Side-chain swaps in a minibinder against WD repeat-containing protein 43

The target was WD repeat-containing protein 43 from Phytophthora cinnamomi.

Target sequence: MSSKKTWPSAPPKSSTLAVGNSVIAWPERAAGEHAVYSAYFQDLEFRLEHMNEMSKGLVIVSASLRVTVTTETIKHVFPHLSPCPSENRDVKAMLLGKKLIGAQLLLPSTLHFEWDSATRQIVRLQTSTDFLVPLCREFGNLNDASFMLDGANITLDGAILARGL

Starting minibinder: MKLKRKQESGDARVELYEVDDNSYELVLSYGDKVIKIIYFPSGLAEVELNLDDGSMVANPVPAPRDVLELLSIFGFSEE

Predicted starting complex, target first:
Amino acid sequence: MSSKKTWPSAPPKSSTLAVGNSVIAWPERAAGEHAVYSAYFQDLEFRLEHMNEMSKGLVIVSASLRVTVTTETIKHVFPHLSPCPSENRDVKAMLLGKKLIGAQLLLPSTLHFEWDSATRQIVRLQTSTDFLVPLCREFGNLNDASFMLDGANITLDGAILARGL
Amino acid sequence: MKLKRKQESGDARVELYEVDDNSYELVLSYGDKVIKIIYFPSGLAEVELNLDDGSMVANPVPAPRDVLELLSIFGFSEE
């Protein structure tokens, strides 16, 4: 049998939810609403570390993503840390932003491939990238890491939001 | 089919191929397990899994955000 049986029939139903970080699976094009890592970070290096079939119908890929923080990163991803002369700025936020520029972060990342063995179809694709642990490691405390993430244009699963929309 | 990127470390391998103009195939391998993601110019993506108990192929669907995110790490940009 060739690799394909049918052209896409219908969008996934609610019971086949959540393709990755998206609540709405099809079609999901992120132009203008979601940004990609390469738009705002430099020196991206993806490293596959492990792949494991956890149970029938679930494969988890473990990886790491190395990124370098730049001024563009602060401007677009961590805007609450950038210098803004038009507002009363928290000196601590500005210092954290300055310390973060140039940092190399090693972000733990996982990819989940879920699948219905009866239909032989992928029912879920999900990526999760962890910013909290690497920021804790870089700055030495959870409170600063949490502060930096609280204002960031990053979802809980590590997706980058375009311009905070 | 043209190899654009290759990375190996131990049992892990990542390969990115350009198949045609704007068609890409990302291959993630660990030991004898392989996940292949094929991105087409139409904006569709196809996933193939080759696991211990056989191979499986999902029907092409509009590329999920997670697929686009993953491809962007390797320099792909939907322009």
């Amino acid at each position: 049998m060739s690799s394909k049986k049918t052209w896409p029939s219908a969008p996934p139903k609610s019971s086949t939810l959540a393709v990755g970080n998206s609540v709405i699976a099809w079609p999901e094009r992120a132009a203008g609403e979601h940004a990609v890592y390469s738009a705002y970070f430099q020196d991206l290096e993806f490293r596959l570390e492990h792949m494991n079939e956890m149970s029938k119908g679930l494969v988890i890929v473990s990886a790491s993503l190395r990124v370098t923080v730049t001024t563009e990163t602060i401007k677009h991803v961590f805007p609450h840390l950038s210098p803004c002369p038009s507002e009363n700025r928290d000196v601590k936020a500005m210092l954290l932003g300055k310390k973060l520029i140039g940092a190399q972060l090693l972000l733990p990342s996982t990819l989940h491939f879920e699948w219905d063995s009866a239909t032989r179809q992928i029912v879920r694709l999900q990526t999760s990238t962890d910013f909290l642990v690497p920021l804790c490691r870089e700055f030495g405390n959870l409170n600063d890491a949490s502060f930096m993430l609280d204002g960031a244009n990053i979802t809980l699963d590590g997706a980058i939001l375009a311009r905070g929309l | 089919m043209k190899l654009k990127r290759k990375q190996e470390s131990g049992d892990a391998r990542v390969e990115l191929y350009e198949v045609d103009d704007n068609s890409y195939e990302l291959v993630l391998s660990y030991g004898d397990k392989v996940i292949k993601i094929i991105y087409f110019p139409s904006g569709l993506a196809e996933v193939e899994l080759n696991l211990d108990d056989g191979s499986m192929v999902a029907n092409p669907v509009p590329a999920p955000r997670d697929v686009l995110e993953l491809l962007s790490i390797f320099g792909f940009s939907e322009e």

All structures and binding outcomes here were computed, and none was measured.

1. The first swap, Y30M in the binder's third strand, was predicted to be neutral. Tyrosine had rested against target E49, H50 and M51, and methionine covered the same stretch while also reaching L48. The pose shifted, and binder Q7 lost its hydrogen bond to the backbone of target F46. A flexible nonpolar chain could apparently stand in for the ring, but the starting design was kept.

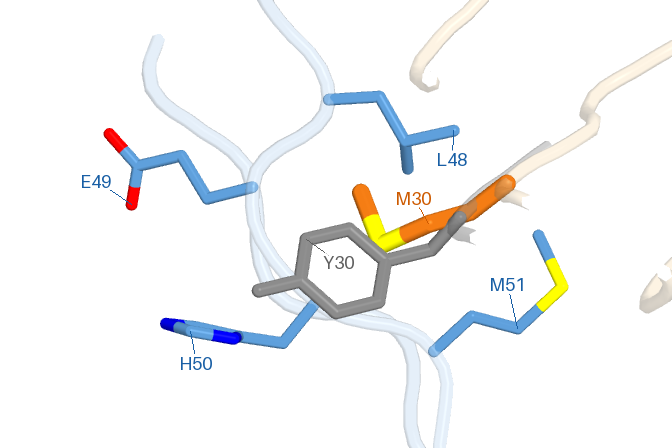
Y30M beside target L48, E49, H50 and M51, with the old side chain gray, the new one orange and target residues blue. These views use one predicted model apiece and draw its polar contacts as dashes; the description keeps to bonds found in a majority of the models.

2. With A12Y, in the second strand, computed binding went down. Alanine had touched target L48, and tyrosine added R47. However, the binder moved, making new contacts but separating its L51 from target V59 and its V61 from target W26. The large ring may have fitted only at the expense of packing elsewhere, and alanine stayed.

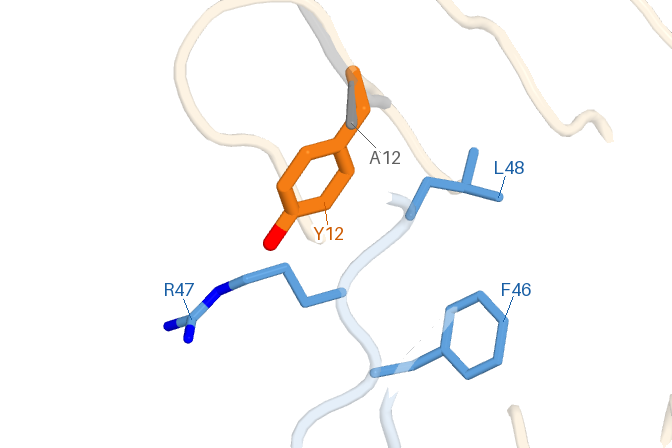
A12Y near target F46, R47 and L48, with the old binder laid onto the new pose.

3. D66K, in the binder's helix, was predicted to be deleterious. Aspartate had lain along target L125, Q126 and T127, hydrogen bonding to the T127 backbone. Lysine bonded to that threonine's side chain instead and lost Q126, while binder L70 left target F46. A lysine side chain cannot accept a hydrogen bond from a backbone amide, which may explain the setback.

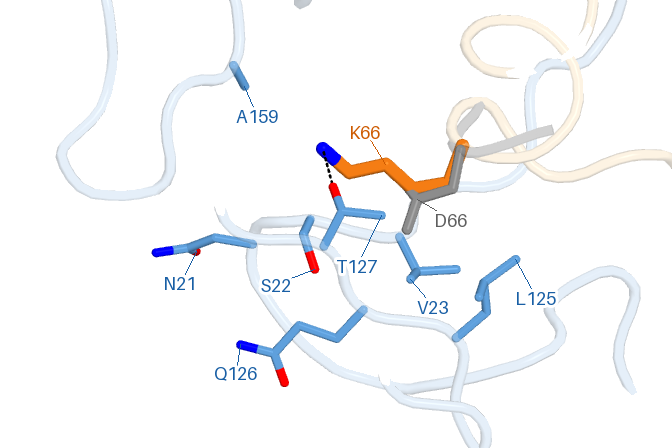
D66K among target residues including L125, Q126 and T127.

4. V47I, in the fifth strand, left predicted affinity about the same. Valine already sat against target F113 and I122, and isoleucine kept both while extending to W26. This nonpolar patch seemed to have room for the extra carbon without rewarding it, so valine remained.

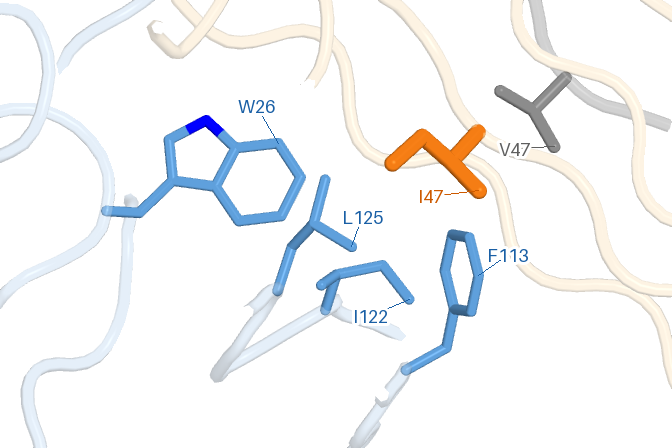
V47I with target W26, F113, I122 and L125.

5. For Y30I, the predicted effect was neutral. Isoleucine kept tyrosine's contacts with target H50 and M51 and traded E49 for L48. The binder's R5, Q7 and S9 also picked up contacts along the same target strand. As with methionine, nonpolar bulk seemed sufficient at binder position 30, though it offered no advantage.

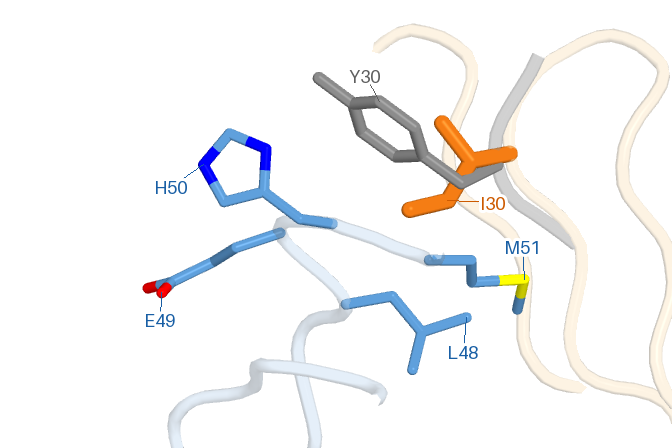
Y30I beside target L48, E49, H50 and M51, with the old binder superimposed on the new pose.

6. With S72D, in the helix, the modelled interaction got stronger. Serine had only grazed target V36 and S38. Aspartate met target A35 and formed hydrogen bonds to the backbone of V36, Y37 and S38, and to the S38 side chain. A carboxylate suits a run of backbone amides beside a hydroxyl, so it probably anchored the helix there. Binder E69 and L70 also engaged target T127, although binder V61 and P64 left target W26. This variant became the best design so far, and S72D was carried forward.

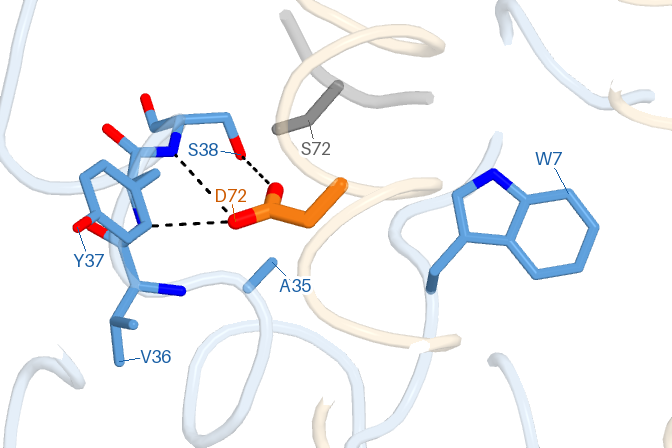
S72D with target W7, A35, V36, Y37 and S38.

7. Computed binding held steady when D66S was added. Like aspartate, serine lay against target L125, Q126 and T127 and bonded to the T127 backbone. It exchanged the bond to that threonine's side chain for one to the L125 backbone. Taken with the lysine variant, this suggested that reaching the T127 backbone mattered more than carrying a negative charge. Aspartate was retained.

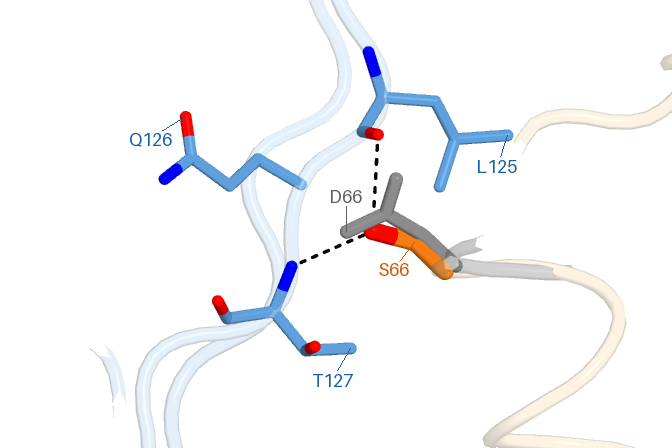
D66S alongside target L125, Q126 and T127.

8. S77E, in the loop after the helix, was predicted to be neutral. Serine had hydrogen bonded to the backbone of target L44, whereas glutamate found no lasting partner. That bond near the binder's end appeared dispensable, but the swap was not adopted.

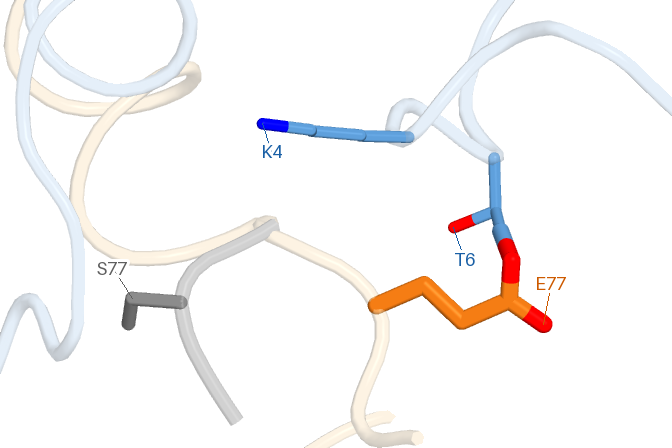
S77E with target K4 and T6, the old binder overlaid on the new pose.

9. For V67E, in the helix, predicted affinity was far lower. Valine had leaned on target L125, but glutamate lay against W26 instead. In the shifted pose, binder A58 lost target I122, and binder D66 lost its bond to the side chain of target T127. Placing a charge against a nonpolar surface is costly, which probably unsettled the surrounding interface. Valine stayed.

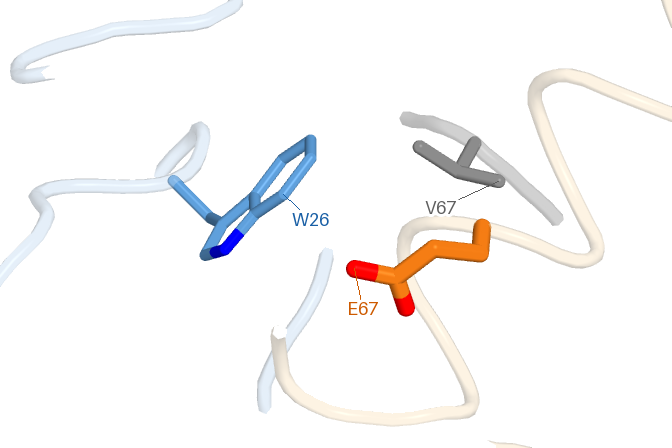
V67E next to target W26, with the old binder laid onto the new pose.

10. The helix swap I73F made little difference to the modelled interaction. Phenylalanine met the same target residues as isoleucine, namely Y37, F46 and L65, while contacts elsewhere came and went. The patch seemed to accept either a branched or an aromatic hydrophobic group, and isoleucine was kept.

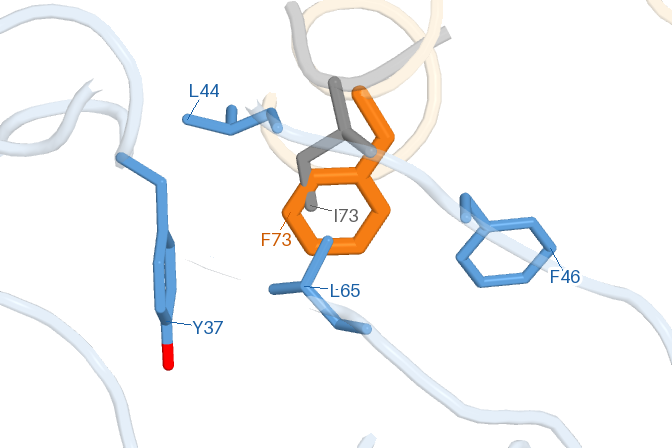
I73F among target Y37, L44, F46 and L65, with the old binder superimposed on the new pose.

11. E78D, in the binder's tail, had a neutral predicted effect. Both side chains merely brushed target L44. Shortening the acid preserved its charge and seemingly disturbed little that mattered, so the best design so far stood.

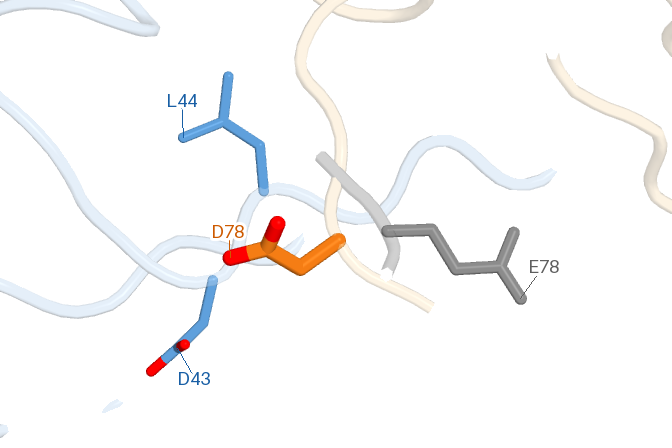
E78D near target D43 and L44.

12. With E18Q, in the second strand, computed binding was essentially unchanged. Neither glutamate nor glutamine held a consistent contact with the target, so removing the charge presumably had little to act on. The swap was set aside.

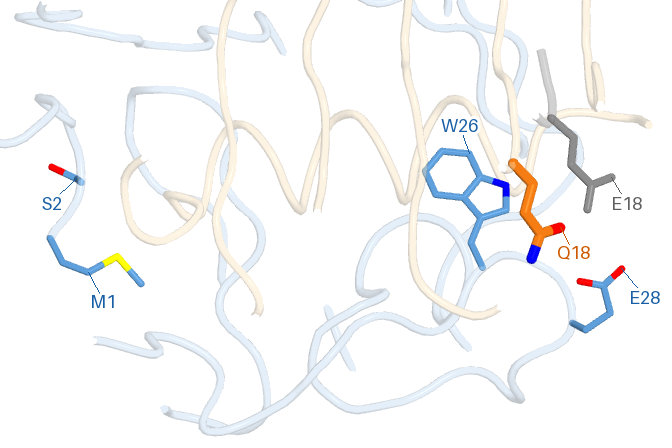
E18Q with target M1, S2, W26 and E28.

13. Predicted affinity stayed level after E69V, in the helix. Glutamate had rested on target Y37 and hydrogen bonded to T127, and valine kept only the Y37 contact. Meanwhile, binder D52 gained a backbone hydrogen bond to target E53. The lost bond was either minor or compensated, and glutamate remained.

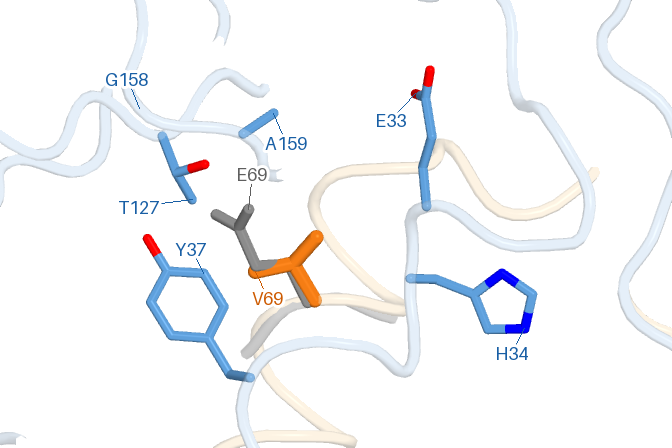
E69V among target residues including H34, Y37 and T127.

14. R65Y, at the start of the helix, was predicted to be beneficial. In the best design so far, arginine had only skimmed target T127 and A159. Tyrosine settled against target R29 and hydrogen bonded to the backbone of A35. Its ring and hydroxyl probably made better use of this site, and removing a positive charge near target R29 may also have helped. Binder D72 adjusted, leaving target A35 and trading its bond to the V36 backbone for packing. R65Y was carried forward alongside S72D.

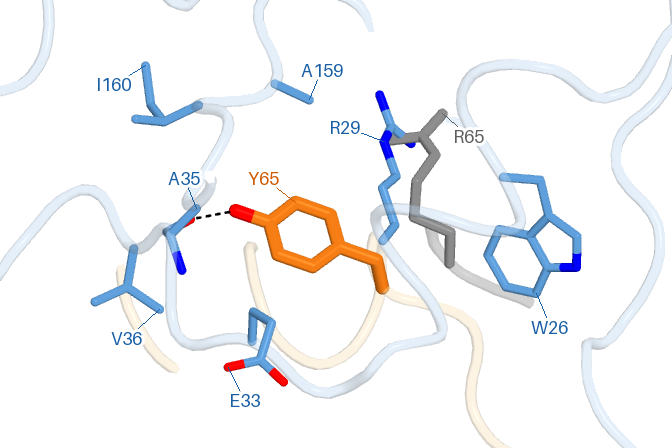
R65Y with target residues including W26, R29, A35 and A159.

15. With Y30N, the modelled interaction got much weaker. Tyrosine had covered target E49, H50 and M51 and, in this design, also hydrogen bonded to H50. Asparagine kept only the M51 contact. Methionine and isoleucine had been tolerated earlier without any hydroxyl, so lost packing was a likelier cause than the lost bond alone. Tyrosine was retained.

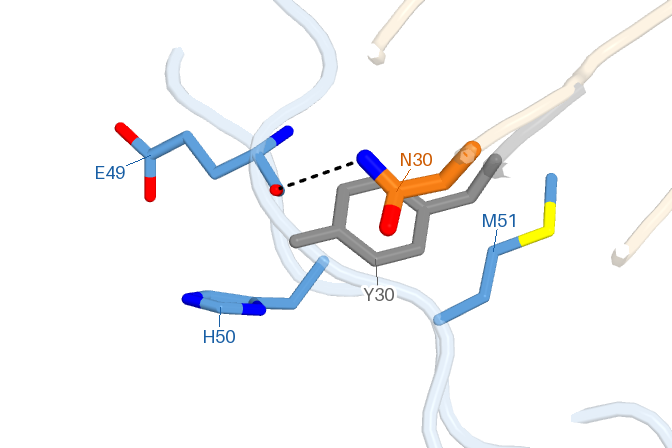
Y30N beside target E49, H50 and M51.

16. The predicted effect of R13K, in the second strand, was neutral. Arginine and lysine each made only glancing contact with target L48, and the positive charge was preserved. Binder Y65 gained a contact with target A159, but the variant did not displace the best design so far.

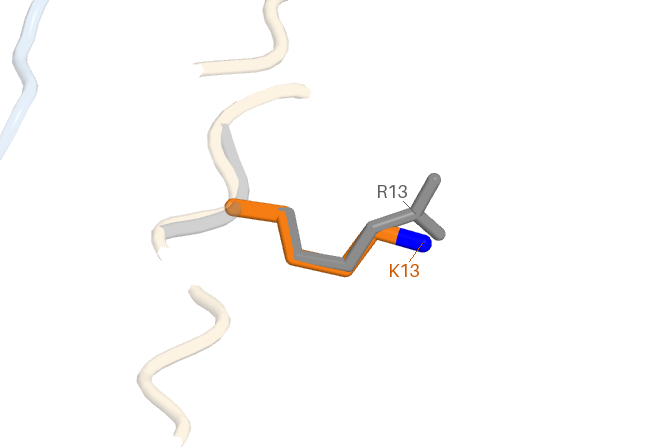
R13K with the old binder overlaid on the new pose and no target residue near enough to draw.

17. M56T, in the sixth strand, left computed binding about where it had been. Methionine had lain across target W115 and S117, while threonine instead made a backbone hydrogen bond to target R120. Among other rearrangements, binder V47 and L49 gained contact with target F113, perhaps offsetting the lost packing. Methionine stayed.

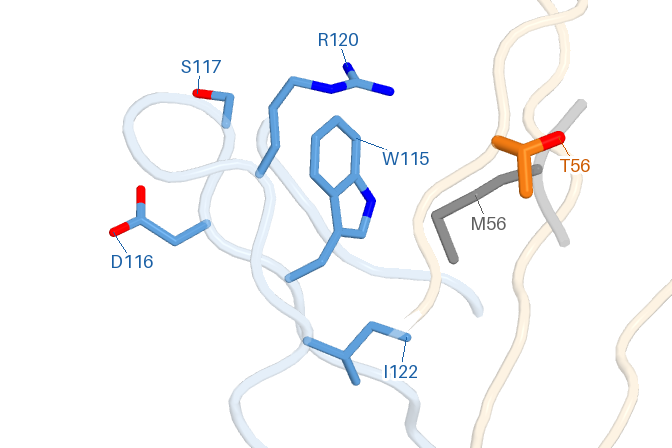
M56T near target W115, D116, S117, R120 and I122.

The best design overall was S72D/R65Y, whose predicted affinity was far higher than that of the starting design. Its interface was modelled with confidence.

Final minibinder: MKLKRKQESGDARVELYEVDDNSYELVLSYGDKVIKIIYFPSGLAEVELNLDDGSMVANPVPAPYDVLELLDIFGFSEE

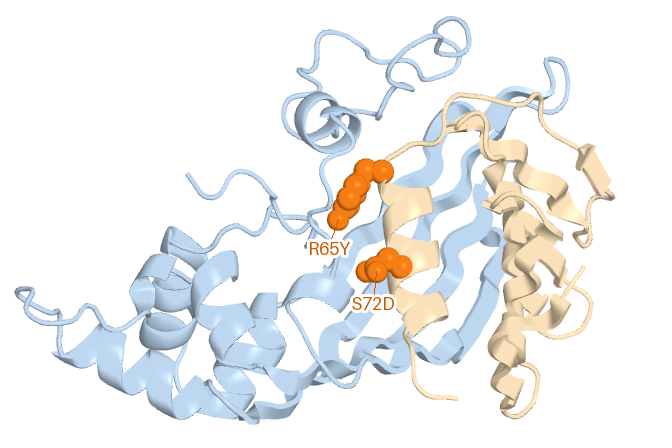
The whole final complex, with the target pale blue, the binder pale orange and the S72D/R65Y side chains as orange spheres.

For this target, the predictions favored a broad nonpolar interface with hydrogen bonds to the target backbone beside it. Both gains came from helix positions that had been only loosely engaged. Binder position 72 did better with a carboxylate facing the target backbone around Y37 and S38, and position 65 with a tyrosine reaching target R29 and A35. Position 66 accepted aspartate or serine, both of which bonded to the backbone of target T127.

The predictions also favored a sizeable, largely nonpolar side chain at binder position 30, against target H50 and M51, and valine over glutamate at position 67, against target L125. Valine or isoleucine served at position 47, beside target I122, and isoleucine or phenylalanine at position 73, beside target Y37, F46 and L65. The swaps tried at binder positions 13, 18, 56, 69, 77 and 78 mattered little. The changes to avoid, by these predictions, were a bulky ring at position 12, lysine at 66 and, above all, a short polar side chain at 30 or a negative charge at 67.